Side-chain substitutions in a nanobody designed against a rhodanese-related sulfurtransferase

The site on this rhodanese-related sulfurtransferase posed a mixed chemical problem. Nonpolar proline, valine, leucine and alanine residues lay among acidic side chains and an arginine, so a binder had to cover a greasy surface while accommodating charged groups that are costly to remove from water. Every structure and every binding outcome described here was computed, not measured.

Target sequence: MPQQIKKGYKALLAEADAVVPTLGIEEVRKLQGQDEVVFVDLRDPREIEREGKMPGAFHCPRGMLEFWIDPESPYHKPVFAQDKRFVFFCAGGWRSALAARTAIEMGLSPVAHLKGGFGAWKKAGAPTEMPQPRSEAQPKTGS

Starting nanobody (VHH) sequence: EVQLVESGGGVVQPGGSLRLSCVASRIIFSLLVMAWYRQTPGNQRDWLATINQGGRTAYADSVKGRFTVSRDNAKNTVYLQMNSLRPEDTALYYCRDMWYGYWGQGTLVTVSS

Structure prediction before any mutation:
Amino acid sequence: MPQQIKKGYKALLAEADAVVPTLGIEEVRKLQGQDEVVFVDLRDPREIEREGKMPGAFHCPRGMLEFWIDPESPYHKPVFAQDKRFVFFCAGGWRSALAARTAIEMGLSPVAHLKGGFGAWKKAGAPTEMPQPRSEAQPKTGS
Amino acid sequence: EVQLVESGGGVVQPGGSLRLSCVASRIIFSLLVMAWYRQTPGNQRDWLATINQGGRTAYADSVKGRFTVSRDNAKNTVYLQMNSLRPEDTALYYCRDMWYGYWGQGTLVTVSS
């Protein structure tokens, strides 16, 4: 018997949208370079290798986020313990909306996310970097 | 300096209504996600309701159906309409800006006979 999904992704996104501060590209461009702001790239490493990255952003794959935020986790990253404002982004804004909702529930504050994600960043002509070619990077073993 | 100022608190009988206001100054209000919280003595502040830049709202289960959050961007004001008030709604009520993290000083609501 197939599982019945009782709350779909659109409902989850609507719930996140109601509580997560959402910044447009114009607002985010004004924040770039400010010491008190950390941009968090939630995309998969292969997306970054393929599409490039936002200079200076801290890379935190969506699947590790909760464990990197929580100081009781052995995977904790000190950046999340700093007195900073966090702007999450992904490729298009869905993952970052849900991730920001989770981070706020955990007590990380303040957190916002970029509407339209890295796609909007690129479309606006904002600065990007390309990482080293994939052939130079060694295949990742499970870690 | 950024200020959030709550008003509209007071004493009301059970079943009554109050409307709280929170006026923001020295900040671009139309860009803010605004929230209401309340606090009873000895407890943490409890989230009640949030309204985003576009007017989309979310509510805690304890107040859903009784409380309504709204905003007037021309007046830099967020409101909390509280209906069907109960004695357990007695608390100090705060507004909060969810991006910059500013809090108001609070307005007291007392629900008693």

Residues were numbered sequentially along each chain, not by an antibody scheme. In the starting model, binder Trp99 in CDR3 lay against target Pro21, Leu23, Arg85 to Val87 and Pro110 to Ala112. In CDR2, binder Asn52 and Arg56 met the target helix bearing Asp17, while binder Val33 in CDR1 touched target Pro21. Each variant was made from, and compared with, the current lead, initially this starting design.

(1) The substitutions p.Arg56Gln and p.Met98Glu were together predicted to impair binding. Binder Arg56 had formed a salt bridge with target Asp17 and rested against Ala14 and Ala18, while binder Met98 had touched target Pro21. The variant could not be placed reliably on the target. Loss of the ion pair and a new charge beside proline were both plausible causes, and neither substitution was kept.

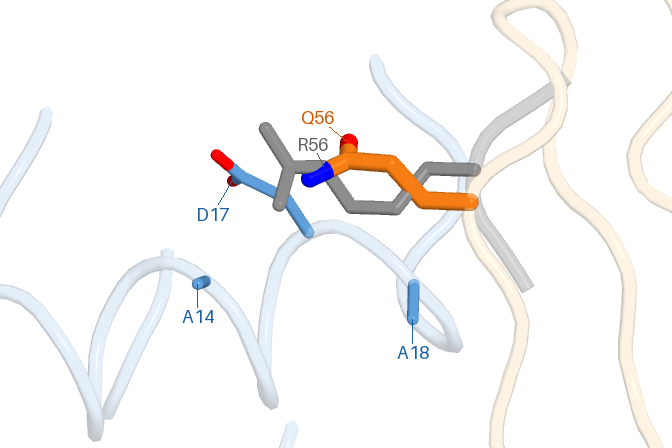
The p.Arg56Gln substitution near target Ala14, Asp17 and Ala18, with the old side chain in gray, the new one in orange and target residues in blue. Only one of the repeated predictions is pictured each time, with dashes for its possible hydrogen bonds; only those that persist from model to model count as bonds in the text.

(2) The predicted effect of p.Phe29Tyr, in CDR1, was strongly positive. Neither ring made a steady target contact, but elsewhere binder Leu32 now met target Leu23, binder Val33 reached target Val19, and binder Thr50 hydrogen-bonded to the backbone of target Ala18. The added hydroxyl may have acted indirectly on how the nanobody sat, although the contacts did not reveal how. This variant became the current lead.

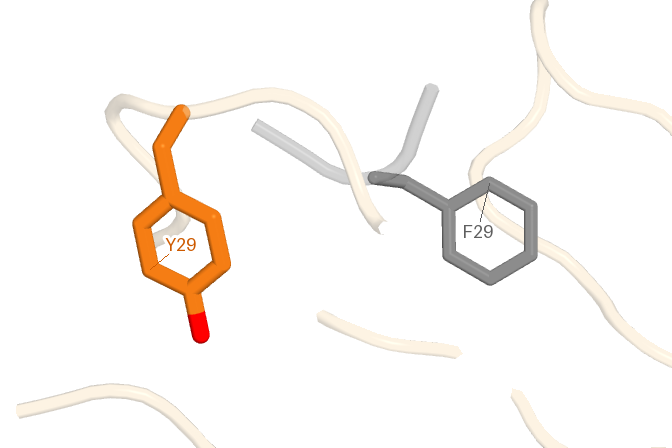
The p.Phe29Tyr substitution, with the old binder laid onto the new pose and no target residue near enough to draw.

(3) Combining p.Arg56Phe with p.Tyr100Glu was expected to hurt greatly, and the pair was dropped. Binder Phe56 still touched target Ala18 but lost Ala14 and the salt bridge to Asp17, and the hydrogen bond from binder Thr50 disappeared. In CDR3, binder Glu100 replaced the tyrosine's packing against target Arg85 with a salt bridge. That new ion pair apparently could not offset the losses along the helix.

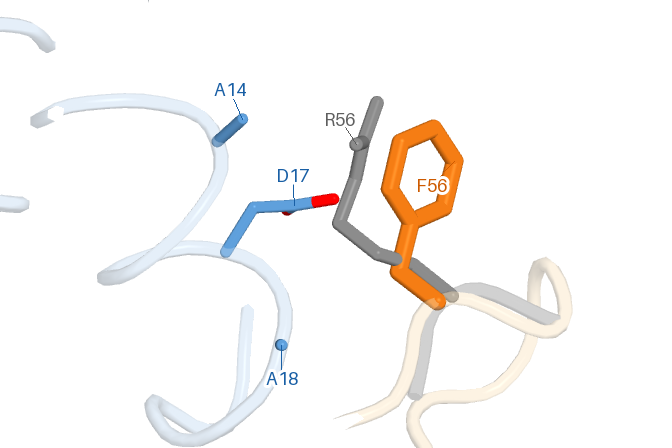
The p.Arg56Phe substitution beside target Ala14, Asp17 and Ala18.

(4) The CDR2 substitution p.Thr57Ile was predicted to leave binding essentially unchanged. Threonine and isoleucine each only grazed target Ala18, suggesting that a more hydrophobic side chain had little to engage at this peripheral position. The current lead kept its threonine.

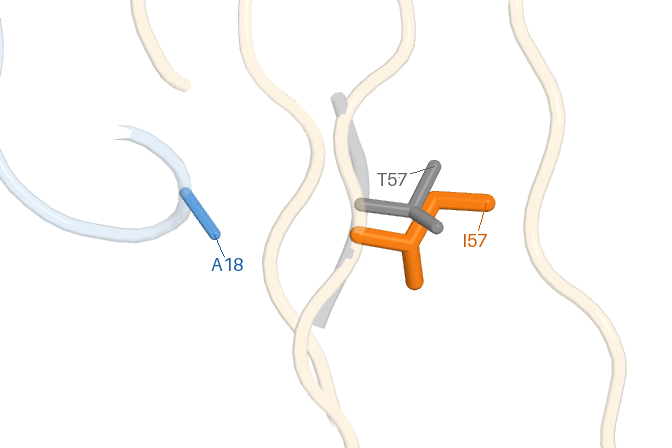
The p.Thr57Ile substitution beside target Ala18.

(5) For p.Asn52Tyr, the predicted effect was strongly negative. Binder Asn52 had hydrogen-bonded to both the backbone and the side chain of target Asp17, whereas the tyrosine variant yielded no dependable model of the complex. A bulky phenol probably could not reproduce the close fit of a short amide, and asparagine was retained.

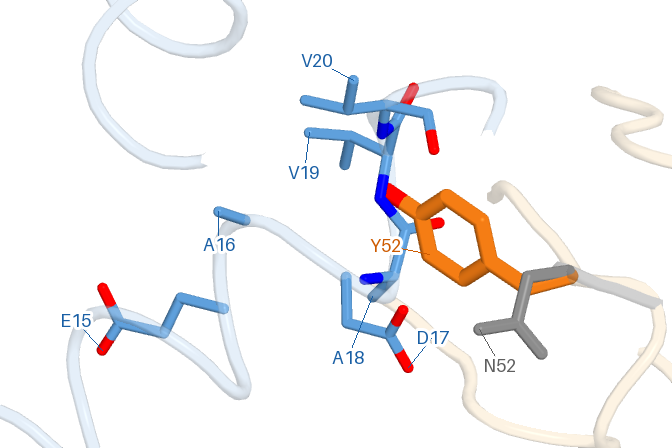
The p.Asn52Tyr variant laid onto the earlier design's pose, with target residues Glu15 to Val20.

(6) A variant carrying p.Val33Tyr and p.Trp99Glu was predicted to impair binding severely and was discarded. Binder Val33 had lain against target Val19 and Pro21, and binder Trp99 had covered its broad, largely nonpolar patch while its backbone hydrogen-bonded to target Arg85. The variant's position on the target was uncertain. Crowding by tyrosine, an acid in place of the indole, or both could have been responsible.

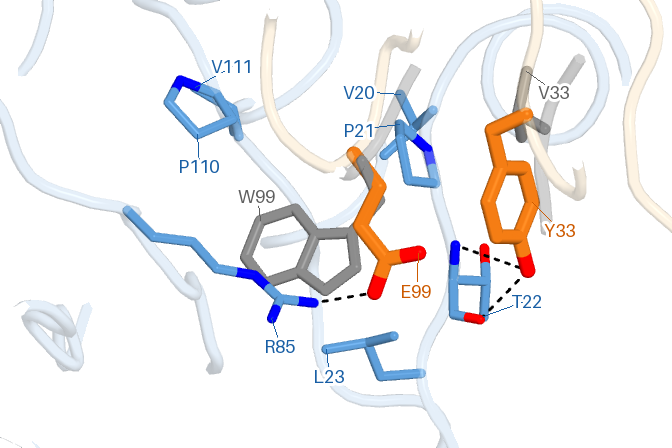
The p.Trp99Glu and p.Val33Tyr substitutions among target residues including Pro21, Leu23, Arg85, Pro110 and Val111.

(7) On its own, p.Trp99Asp was expected to hurt substantially. No convincing bound arrangement replaced the tryptophan's contacts with the target loops and strands. Aspartate is short and strongly hydrated, so it probably could neither span that surface nor tolerate burial there. Tryptophan stayed in the current lead.

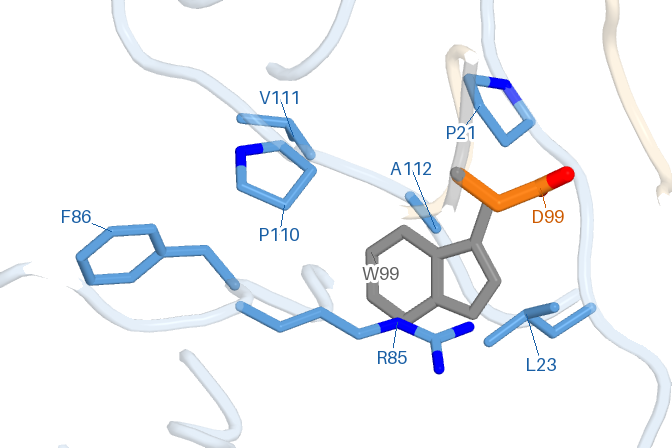
The p.Trp99Asp substitution with target Pro21, Leu23, Arg85, Phe86 and Pro110 to Ala112.

(8) The substitution p.Arg56Gly had a large negative predicted effect and was not kept. Binder Gly56 merely brushed target Ala18, leaving neither the salt bridge to Asp17 nor the packing along the helix, and binder Thr50 again lost its hydrogen bond. This single change showed that position 56 mattered in the models, although charge, side-chain length and glycine's flexibility could all have contributed.

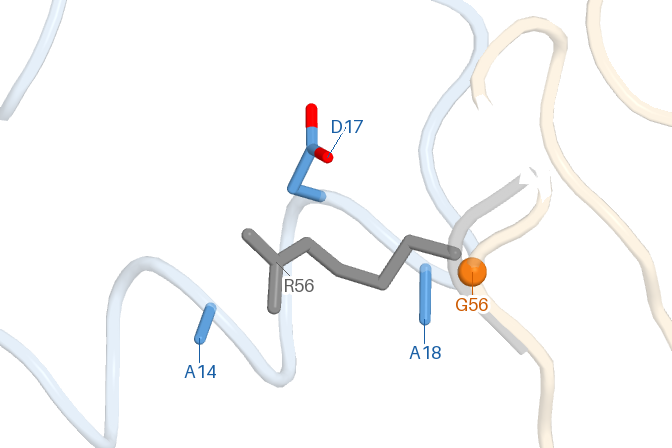
The p.Arg56Gly substitution beside target Ala14, Asp17 and Ala18.

(9) Together, p.Asn52Lys and p.Tyr100Trp were predicted to impair binding sharply, and both were rejected. The original binder residues had hydrogen-bonded to target Asp17 and leaned on target Arg85, respectively, but the variant's contacts could not be established. Lysine might have been too long to replace the amide despite its complementary charge, though the larger ring at position 100 could also have been at fault.

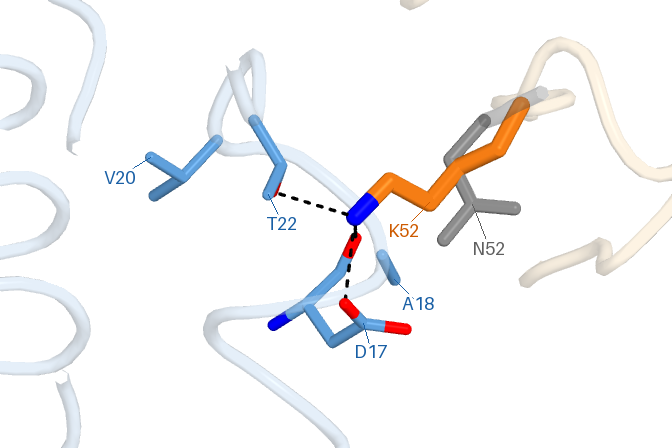
The p.Asn52Lys substitution with target Asp17, Ala18, Val20 and Thr22.

(10) The CDR3 pair p.Arg96Leu and p.Gly101Ser was expected to help. In the current lead, binder Arg96 had only skimmed target Ser109, and neither new residue held a steady target contact. However, binder Met98 gained packing against target Pro21 and Ile104, while binder Tyr100 lost its packing against target Arg85. The loop may have settled more closely onto nonpolar surface, but neither substitution could be credited alone. Both were carried forward.

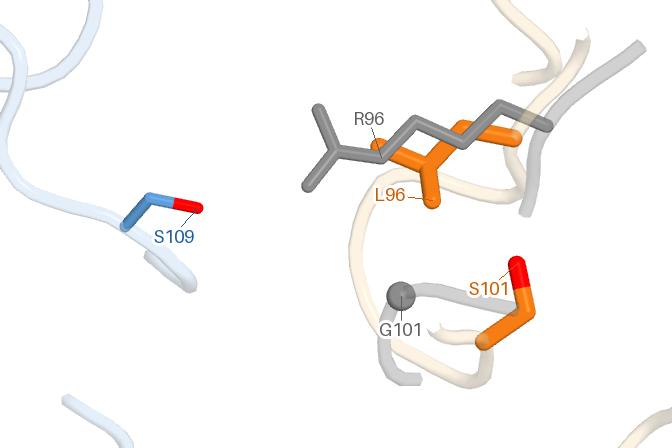
The p.Arg96Leu and p.Gly101Ser substitutions near target Ser109.

(11) With p.Asn52Trp and p.Trp99Met, the predicted effect was strongly negative, and the current lead stood. The variant removed both the amide that bonded to target Asp17 and the indole that covered the nonpolar patch, and it had no well-defined binding mode. Tryptophan was plausibly too large at position 52, and methionine, although hydrophobic, lacked a broad flat face. Their contributions could not be separated.

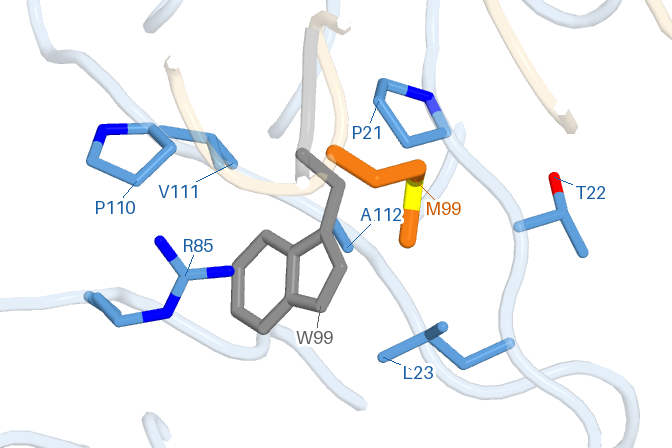
The p.Trp99Met substitution, with the variant laid onto the earlier design's pose, near target residues including Pro21, Leu23, Arg85 and Val111.

(12) Pairing p.Ala58Phe with p.Met98Ile was expected to hurt considerably, so neither was adopted. Binder Ala58 in CDR2 had made marginal contact with target Ala18 and Val19, and binder Met98 had rested on target Pro21 and Ile104. No trustworthy complex emerged for the variant. Because both substitutions preserved nonpolar character, shape was a likely problem, whether the added ring or the branching of isoleucine.

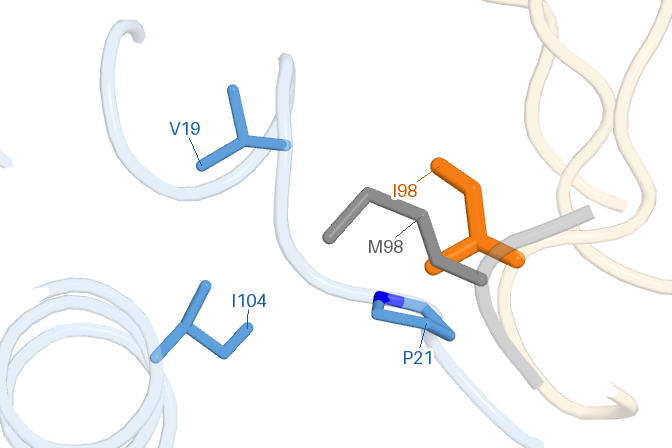
The p.Met98Ile substitution with target Val19, Pro21 and Ile104.

(13) The combination of p.Ile51Val and p.Tyr100Glu was predicted to improve binding. Binder position 51 in CDR2 gave up a faint contact with target Ala18. Binder Tyr100 had by then been hydrogen-bonding to target Glu27, whereas Glu100 only brushed target Arg85. The gains appeared in CDR1, where binder Tyr29 now lay against target Leu31 and Arg85 and hydrogen-bonded to Glu36, suggesting an indirect adjustment of fit. Both substitutions entered the current lead. Tolerance of Glu100 here also pointed to p.Arg56Phe as the likelier liability in variant 3.

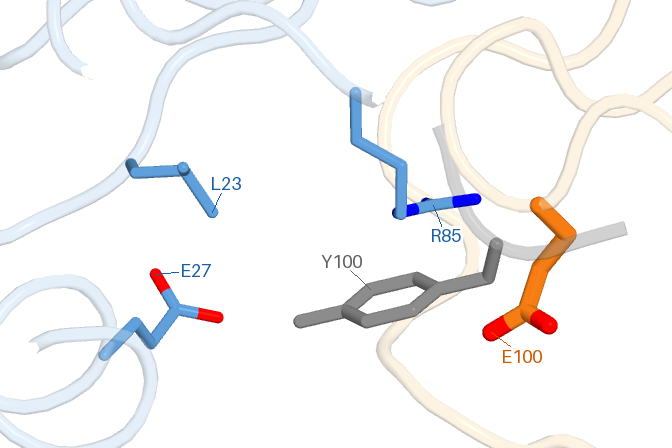
The p.Tyr100Glu substitution with target Leu23, Glu27 and Arg85.

(14) The substitutions p.Asn52Val and p.Ser101Thr were predicted to impair binding greatly and were set aside. In the current lead, binder Ser101 had come to hydrogen-bond with target Ser109 and touch Pro110, while binder Asn52 still held target Asp17. The variant's placement was unresolved. Valine's side chain could not supply the amide's hydrogen bonds, a likely cost, and threonine's extra methyl might also have crowded the target loop.

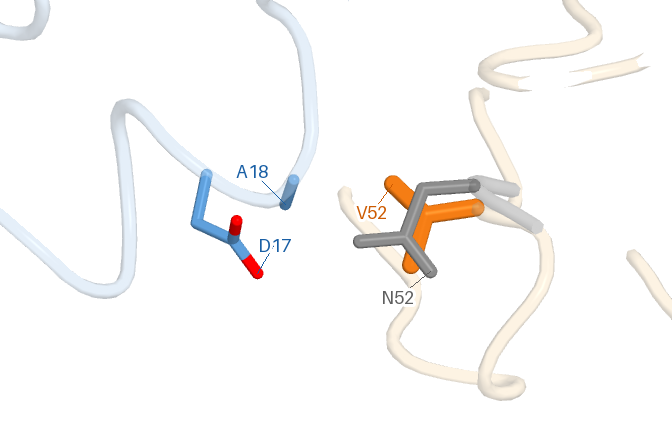
The p.Asn52Val substitution beside target Asp17 and Ala18.

(15) In CDR1, p.Tyr29Asp with p.Leu32Phe had a negative predicted effect. Binder Asp29 kept none of the tyrosine's contacts with target Leu31, Glu36 and Arg85. Binder Phe32 preserved the leucine's packing against target Pro21 and Leu23 and added Glu27, but binder Ser101 lost its hold on target Ser109 and Pro110. The losses seemingly outweighed the added packing, and the pair was not retained.

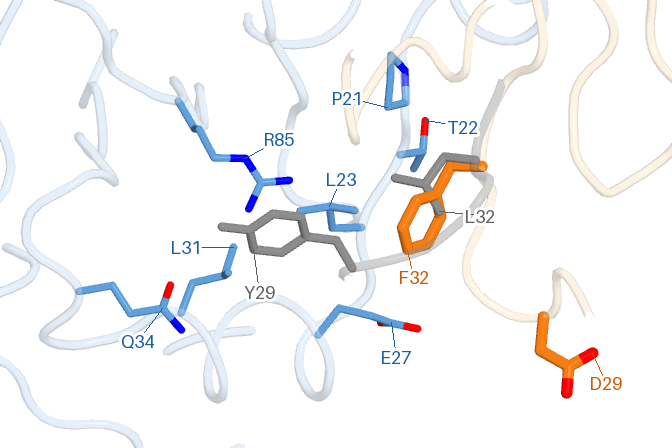
The p.Leu32Phe and p.Tyr29Asp substitutions among target residues including Pro21, Leu23, Glu27, Leu31 and Arg85.

(16) The variant with p.Tyr29Arg and p.Ser30Tyr was expected to hurt and did not replace the current lead. Neither new side chain engaged the target steadily, so the contacts of binder Tyr29 and the hydrogen bond from binder Ser30 to target Glu27 were lost. Binder Ser101 also stopped packing against target Pro110. Binder Glu100 gained a salt bridge with target Arg85, which again appeared insufficient to compensate.

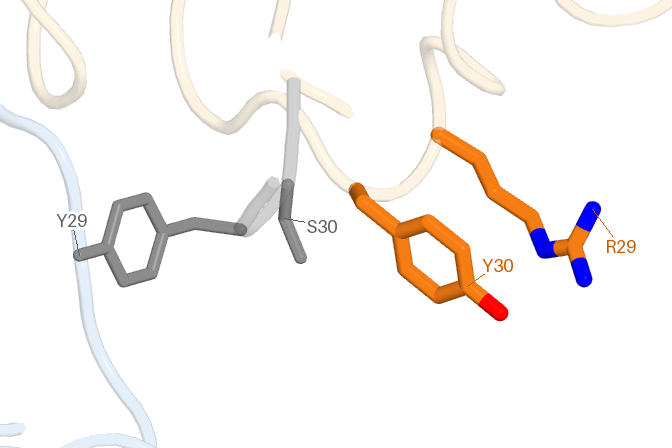
The p.Tyr29Arg and p.Ser30Tyr substitutions, with the old binder laid onto the new pose and no target residue near enough to draw.

The best design overall was variant 13, which carried p.Phe29Tyr, p.Ile51Val, p.Arg96Leu, p.Tyr100Glu and p.Gly101Ser. It was predicted to bind far better than the starting nanobody, and its interface was modelled with confidence.

Final sequence: EVQLVESGGGVVQPGGSLRLSCVASRIIYSLLVMAWYRQTPGNQRDWLATVNQGGRTAYADSVKGRFTVSRDNAKNTVYLQMNSLRPEDTALYYCLDMWESYWGQGTLVTVSS

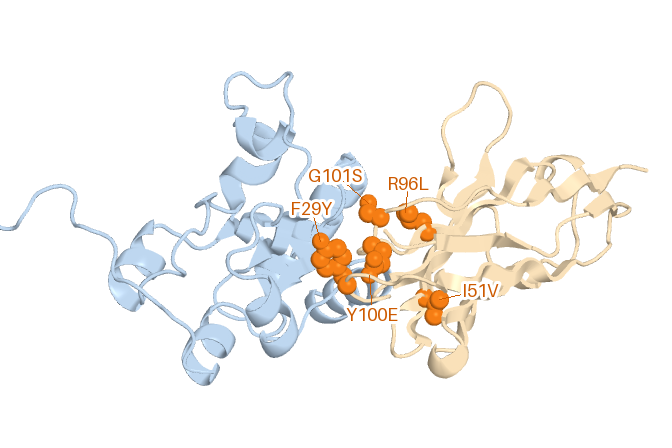
The whole final complex, with the target in pale blue, the binder in pale orange and side chains that differ from the start as orange spheres.

Overall, the predictions favored a nonpolar center with well-fitted polar groups around it. Binder Trp99 supplied a broad aromatic face for the patch around target Pro21, Leu23 and Val111, supported by the nonpolar binder residues Leu32, Val33 and Met98. At target Asp17, the models preferred the short amide of binder Asn52 and the long cation of Arg56, with binder Thr50 bonding to the neighboring target backbone. Hydroxyl-bearing binder residues served the polar edges: Tyr29 reached target Glu36, Ser30 reached target Glu27, and Ser101 reached target Ser109.

The predictions argued against an acid at binder position 99 and against giving up Asn52 or Arg56. On the weaker evidence of paired substitutions, they also disfavored a charged residue at 29, added bulk at 33 or 58, and replacement of Met98. A salt bridge to target Arg85 did not rescue variants that lost other contacts. The favored designs kept the main anchors intact and changed residues at the margins, with the new contacts appearing elsewhere in the interface.